Mutations in an antibody Fv directed at a MoaD/ThiS family protein

The target was a MoaD/ThiS family protein: MIRVVLPAHLRRLARVASEVQLEVLGPITQRSVLDALEARYPVLCGTIRDHGMQRRRPFVRFFACQQDLSQELPDTPLPEAVATGAEPLVILGAMAGG

The starting Fv, with each chain numbered sequentially, was: VH: QVQLQESGPGLVKPSETLSLTCTVSGFPVSSYDHHWVRQAPGKGLEWLGVIGTDRSTLYNTPFTSRLTISVDTSKNQFSLKLSSVTAADTAVYYCAREDHFYFSHWGQGTLVTVSS VL: EIVLTQSPDFQSVTPKEKVTITCRASQSVFIFLHWYQQKPDQSPKLLIKHASTLQSGIPSRFSGSGSGTDFTLTINSLEAEDAATYYCQQSIKLPWTFGQGTKLEIK

Structure prediction before any mutation:
């Protein structure tokens, strides 16, 4: 199970109280985790990545294992501690309204 | 070596526009998010806003109608304009480079006094 | 907006003693809390990033701890040059905010 921490405004939008746990099949990457998140919570589509190119929206950041992962390519494998569920993938956003 | 340096007028009249430039060296200005922070005399630090590597901007709420941050990649600079200033805008203004959610490098700061 | 409240506002301390400064956030900032030192007429200088990671070039007598809402900056065996104002800063949510500052003086 992959652990994802959402910023407060996205937790309210998705009506979740705490971190989200996701089952992700295949390689564990930013892309595959976000695909699973959006499949389970369709209301989050367009809030983290744009609808078209699926580019990371301005000032949205990804953090895990004491590292800023925001500049990594979407298909780069996430750190093993994230893939095993030992550490969460943290998603940070500037403001609601994306 | 990484450096940031603020420049601009030290005195601005009320109701006019405060305009500052930060010249960066040792790295391309387009490679990092850049912020403006100010400090009124004897007071604490106040975050003003940010310009991202994609040139998106975001401003602290009290400043959304008055503040413009821009970047000039050809001069390796980013800039601040604050319109309709009052004495409350008197402060030392700092430019800062963001590394991984914190301010690793700061300019030396420039005092701007708003006075008639 | 996330409010950061530091304690104490001011402390007069003896060299070589241990100093503890706290920062409390109005809501969780996870580990996105950073500490800066500012000496008179100087720009802020980063000491601690991500709650507990010492910035390169900062003496090991400085350390940080905490997560969530309660954070501590510790100066173990204070030196005279540590007289300054110290600020915490959160970066989990824009607008980014600073604590009100803690001024340390040397007796």
């Amino acid at each position: 199970m992959i652990r994802v921490v959402l910023p407060a405004h996205l937790r309210r939008l998705a009506r979740v109280a705490s971190e989200v746990q996701l089952e992700v099949l295949g390689p564990i990457t930013q892309r595959s985790v976000l695909d699973a998140l959006e499949a389970r919570y369709p209301v989050l589509c367009g809030t983290i990545r744009d609808h078209g190119m699926q580019r990371r929206r301005p000032f949205v950041r990804f953090f895990a294992c004491q590292q800023d992962l925001s500049q990594e390519l979407p298909d780069t494998p996430l750190p093993e501690a994230v893939a095993t569920g030992a550490e969460p993938l943290v998603i940070l956003g500037a403001m609601a309204g994306g | 070596q990484v450096q940031l340096q603020e420049s601009g007028p030290g005195l601005v009249k009320p109701s006019e526009t405060l305009s500052l430039t930060c010249t960066v060296s040792g790295f391309p200005v387009s490679s990092y998010d850049h912020h403006w922070v100010r400090q009124a005399p004897g007071k604490g630090l106040e975050w003003l806003g940010v310009i991202g590597t994609d040139r998106s901007t975001l401003y602290n709420t009290p400043f959304t109608s008055r503040l413009t941050i821009s970047v000039d990649t050809s001069k390796n600079q980013f800039s601040l304009k604050l319109s309709s200033v009052t004495a409350a805008d008197t402060a030392v203004y700092y430019c800062a480079r963001e590394d991984h959610f914190y301010f690793s490098h700061w300019g030396q700061g420039t005092l701007v006094t708003v006075s008639s | 907006e996330i409010v950061l409240t530091q304690s104490p506002d001011f402390q007069s301390v003896t060299p070589k003693e241990k100093v503890t400064i706290t920062c409390r956030a109005s809501q969780s900032v996870f580990i996105f809390l950073h500490w800066y030192q500012q000496k008179p007429d100087q720009s802020p200088k980063l000491l601690i990033k991500h709650a507990s990671t010492l910035q390169s070039g900062i003496p090991s007598r400085f350390s940080g701890s905490g997560s969530g809402t309660d954070f501590t900056l510790t100066i173990n065996s204070l030196e005279a040059e540590d007289a300054a104002t110290y600020y915490c800063q959160q970066s989990i949510k824009l607008p980014w905010t600073f604590g009100q500052g803690t001024k340390l003086e040397i007796k």

All structures here were computed rather than measured, so every effect on binding is a prediction.

The first step, heavy-chain F101H, was predicted to weaken binding severely. In the starting design, this CDR-H3 phenylalanine lay against target R61, F63, D68 and L92, whereas the histidine variant could not be placed reliably on the target. Histidine keeps a flat ring but is much more polar, which probably suited the hydrophobic surface around target F63 poorly. The starting design remained the incumbent.

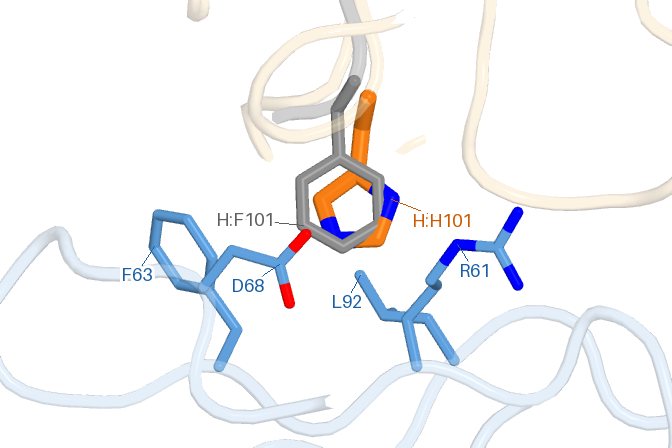
Heavy-chain F101H, with the old side chain in gray, the new one in orange and target R61, F63, D68 and L92 in blue. In every panel, a dashed line is a polar contact in that particular model; the text goes by what most predictions agree on, which may be fewer bonds.

Heavy-chain G52E, in CDR-H2, was expected to hurt badly and was dropped. The glycine had only grazed target F59, and with glutamate there was no dependable model of the complex. A glycine that close to the target may leave little room for a long side chain, especially one whose charge needs water around it.

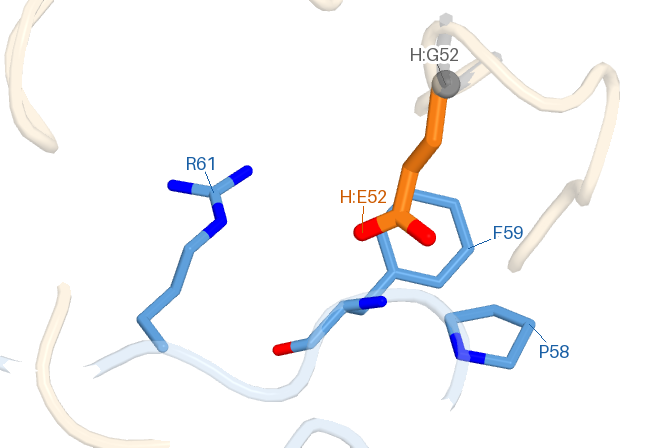
Heavy-chain G52E superimposed on the incumbent's pose, with target P58, F59 and R61.

Light-chain F32W was also predicted to weaken binding greatly. The CDR-L1 phenylalanine rested on target F63 and L92, both strand residues, and the tryptophan variant had no convincing binding mode. Since tryptophan is aromatic too, its larger ring system was the likely difficulty. The phenylalanine stayed.

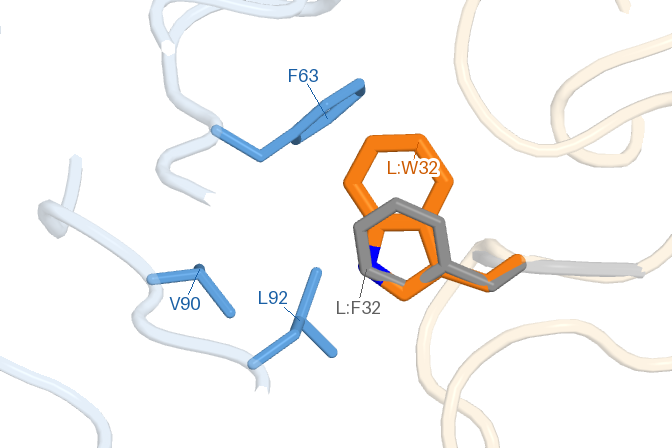
Light-chain F32W overlaid on the incumbent's pose, with target F63, V90 and L92.

Back in CDR-H2, heavy-chain D54F was expected to hurt a great deal and was not kept. The aspartate made only glancing contact with target P58. An aromatic ring can stack well on proline, but this variant gave no trustworthy complex in which to look for that, and the slight original contact did not explain so large a loss.

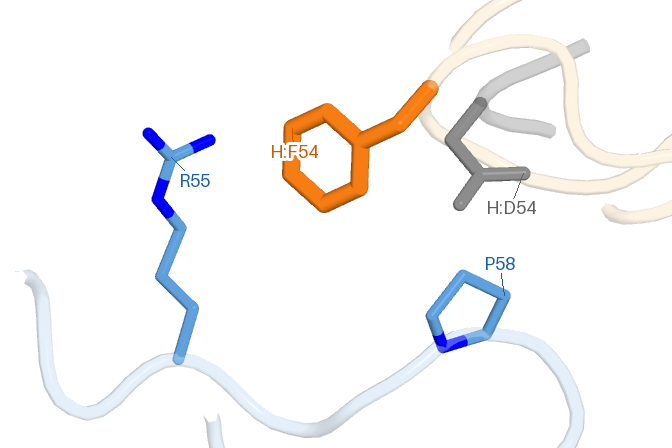
Heavy-chain D54F near target R55 and P58.

The next mutation, heavy-chain S56W, was predicted to weaken binding sharply. This CDR-H2 serine sat against the target loop residues P58 and F59, and with tryptophan the position of the Fv became uncertain. A small side chain already reached the loop, so an indole may have been more than the space could hold. The incumbent was unchanged.

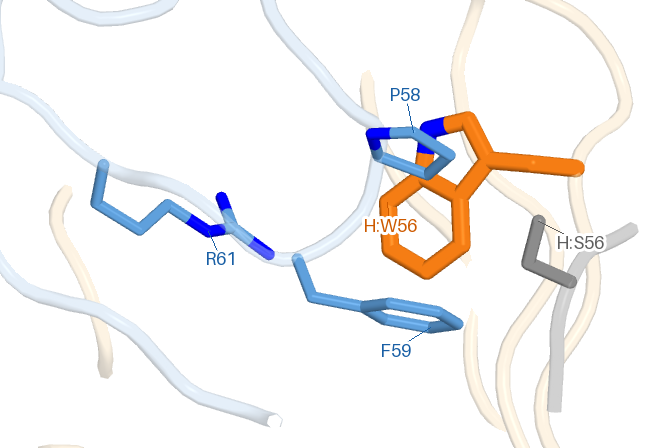
Heavy-chain S56W with target P58, F59 and R61.

Heavy-chain D54W was expected to hurt, though less than phenylalanine had at the same position. Again an aspartate that just brushed target P58 was replaced, and again the complex could not be modelled with confidence. Because the larger ring did less damage, bulk alone was a poor explanation. The loop may have preferred a polar or charged residue here, and the aspartate was retained.

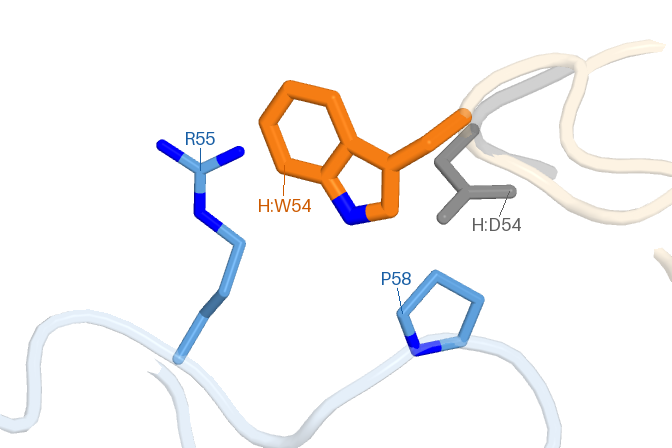
Heavy-chain D54W alongside target R55 and P58.

Light-chain F30L, in CDR-L1, was predicted to strengthen binding. The phenylalanine had packed against target V90, while the leucine only skimmed target V5 and V90, so closer contact did not account for the gain. Leucine may simply have been easier to accommodate at this edge of the site. This variant became the incumbent.

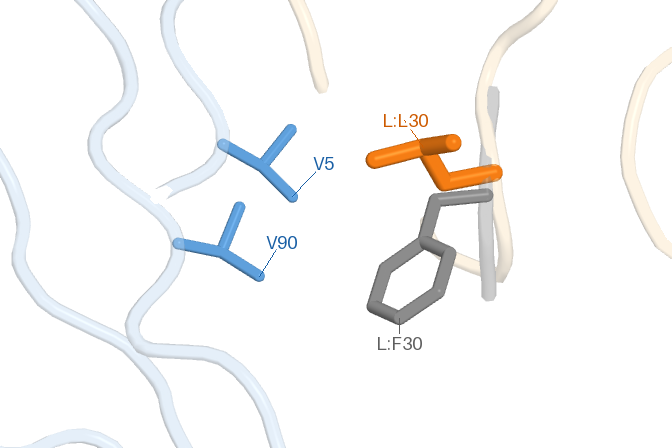
Light-chain F30L beside target V5 and V90.

On that background, light-chain F32M was expected to hurt severely and was set aside. The phenylalanine now covered target V90 as well as F63 and L92, and the methionine variant found no well-defined position on the target. Methionine is hydrophobic but flexible, and it lacks a flat face. Together with the tryptophan result, this suggested that the patch favored the particular size and shape of a phenyl ring.

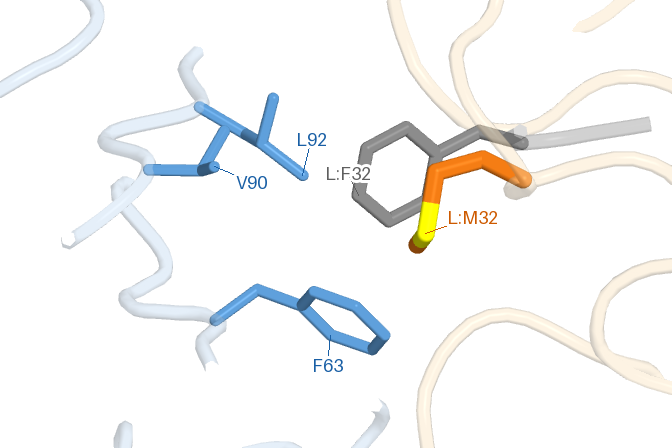
Light-chain F32M with target F63, V90 and L92.

In CDR-H3, heavy-chain F101L was expected to help. Leucine kept the packing against target R61 and F63 but gave up the phenylalanine's contacts with target D68 and L92. Nearby, light-chain I31 exchanged its contact with target F63 for one with target Q66. Set beside the histidine result, this implied that the position needed a nonpolar side chain more than a ring, although the contacts did not show why leucine should surpass phenylalanine. The mutation was carried forward with light-chain F30L.

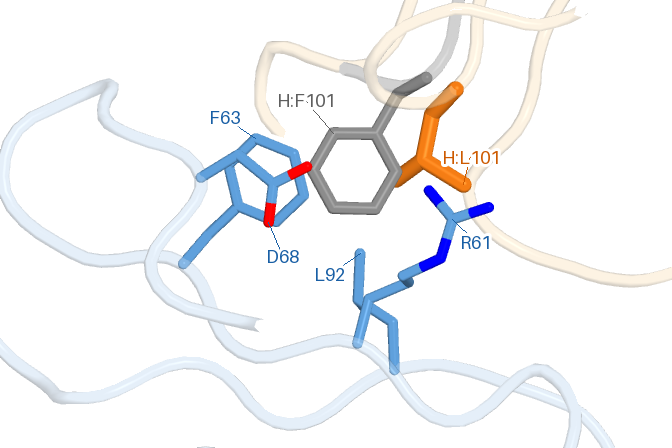
Heavy-chain F101L among target R61, F63, D68 and L92.

Heavy-chain D33S, in CDR-H1, was predicted to strengthen binding further, and it joined the incumbent. The aspartate had formed a salt bridge with target R61, which the serine scarcely reached. Elsewhere, heavy-chain T53 gained a hydrogen bond to target Q71, heavy-chain H100 shifted its packing from target D68 to Q67, and light-chain I31 lost its contact with target Q66. Heavy-chain E98 also came close to target D68, a potentially repulsive pairing.

Target R61 still had heavy-chain E98 as a salt-bridge partner, so a second carboxylate may have cost more to strip of water than it returned. The new hydrogen bond could also have contributed, but these changes came together and their effects could not be separated.

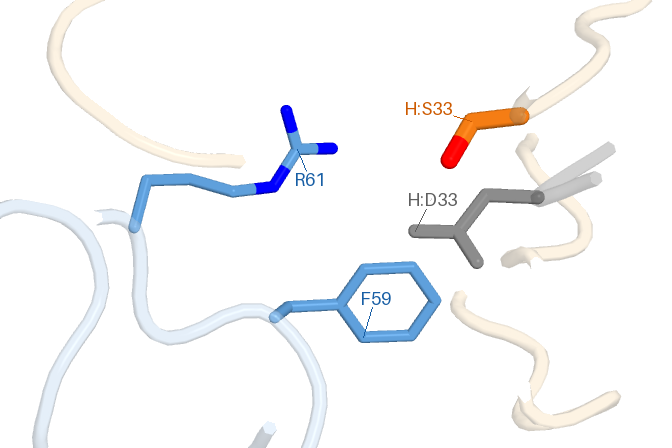
Heavy-chain D33S next to target F59 and R61.

Heavy-chain L58Y left predicted binding essentially unchanged. Leucine and tyrosine both lay against target F59 from this CDR-H2 position. There seemed to be room for the ring and its hydroxyl, but they brought no evident advantage, and the incumbent kept its leucine.

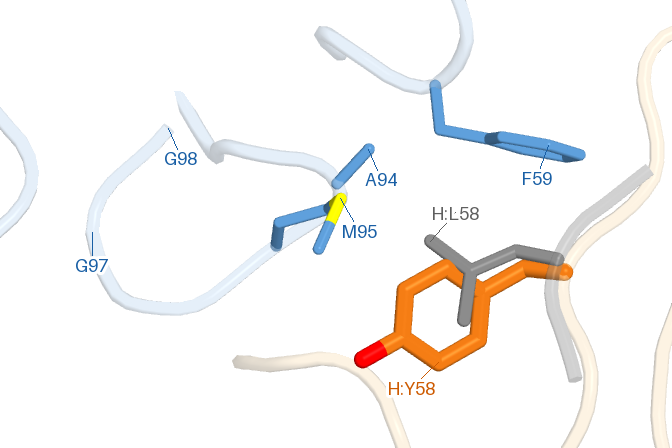
Heavy-chain L58Y with target F59, A94, M95, G97 and G98.

With heavy-chain S56Y, binding was predicted to weaken drastically. The serine's fit against target P58 and F59 gave way to a complex too uncertain to interpret. Tyrosine and tryptophan had now behaved alike here, which supported the inference that large rings crowded this target loop. Serine stayed in place.

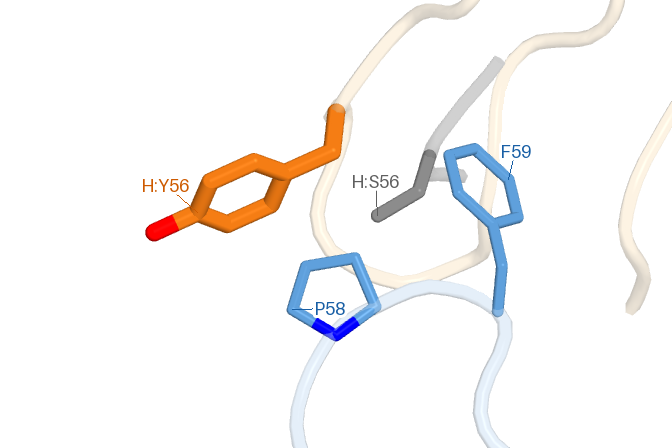
Heavy-chain S56Y beside target P58 and F59.

Light-chain I92V, in CDR-L3, was expected neither to help nor to hurt appreciably. Isoleucine packed against target L92, and valine, one carbon shorter, made only marginal contact with it. Close packing at this spot apparently mattered little, at least while a branched hydrophobic residue remained. The mutation was not adopted.

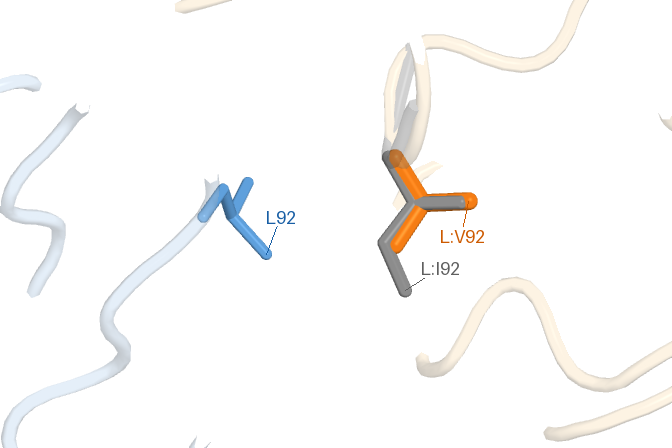
Light-chain I92V and target L92.

Light-chain L30Y made little difference to predicted binding. Where leucine lightly touched target V5 and V90, tyrosine settled against V90, and heavy-chain L101 picked up a contact with target L92. The added packing brought no clear benefit, so leucine was kept. The tolerance for tyrosine also argued against reading the earlier gain from light-chain F30L as a simple need for something smaller.

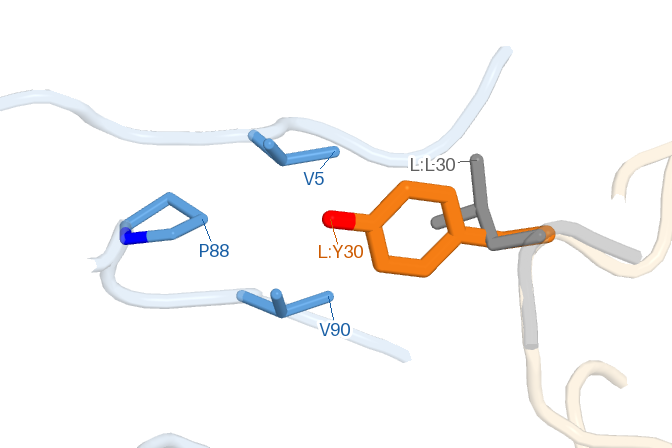
Light-chain L30Y near target V5, P88 and V90.

Heavy-chain L58V was predicted to weaken binding and was discarded. Valine still met target F59, as leucine had, so the contacts alone did not explain the loss. Given that tyrosine was tolerated, the position may have needed more reach than valine offered, or been ill suited to a side chain that branches so near the backbone.

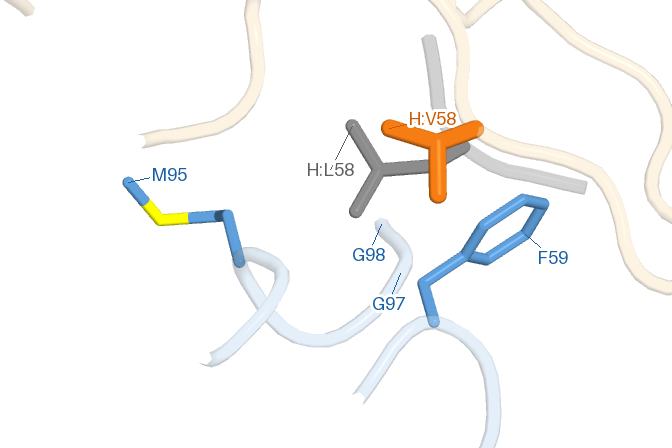
Heavy-chain L58V with target F59, M95, G97 and G98.

The best design overall combined light-chain F30L with heavy-chain F101L and D33S, and it was predicted to bind far better than the starting Fv, with a confidently modelled interface. Its sequence was: VH: QVQLQESGPGLVKPSETLSLTCTVSGFPVSSYSHHWVRQAPGKGLEWLGVIGTDRSTLYNTPFTSRLTISVDTSKNQFSLKLSSVTAADTAVYYCAREDHLYFSHWGQGTLVTVSS VL: EIVLTQSPDFQSVTPKEKVTITCRASQSVLIFLHWYQQKPDQSPKLLIKHASTLQSGIPSRFSGSGSGTDFTLTINSLEAEDAATYYCQQSIKLPWTFGQGTKLEIK

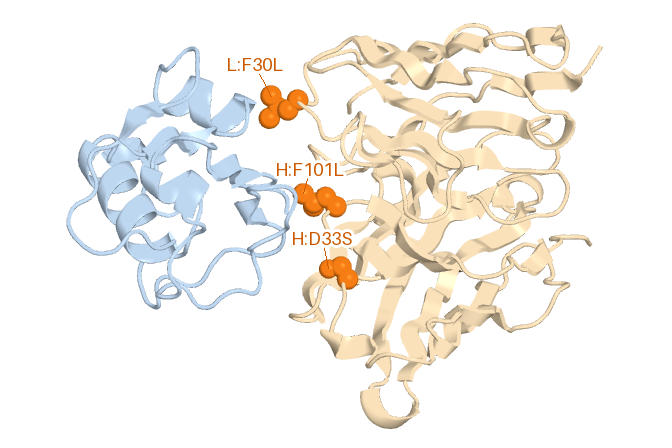
The whole final complex, with the target in pale blue, the Fv in pale orange and the side chains that differ from the start as orange spheres.

Taken together, the predictions favored a binder that covered the target's strand residues F63, V90 and L92 with well-fitted hydrophobic side chains. Light-chain F32 spanned that patch and accepted neither tryptophan nor methionine, with light-chain H50 and I92 packing alongside it. At heavy-chain 101, against target R61 and F63, leucine was preferred to phenylalanine, and histidine fared far worse. Light-chain 30 and 92 were more forgiving, taking leucine or tyrosine and isoleucine or valine, respectively.

The target loop at P58 and F59 was met by heavy-chain V50, S56 and L58 and light-chain L94. Here the predictions favored keeping the small glycine and serine at heavy-chain 52 and 56, with leucine or tyrosine rather than valine at 58. They argued against glutamate at heavy-chain 52 and against aromatic rings at 54 or 56.

Among the polar contacts, the favored arrangement paired target R61 with heavy-chain E98 and placed serine rather than another acid at heavy-chain 33. Heavy-chain T53 hydrogen-bonded to target Q71, and heavy-chain H100 to the backbone of target D68. Across the site, none of the larger side chains tried improved predicted binding, and each mutation that did gave up some direct contact with the target.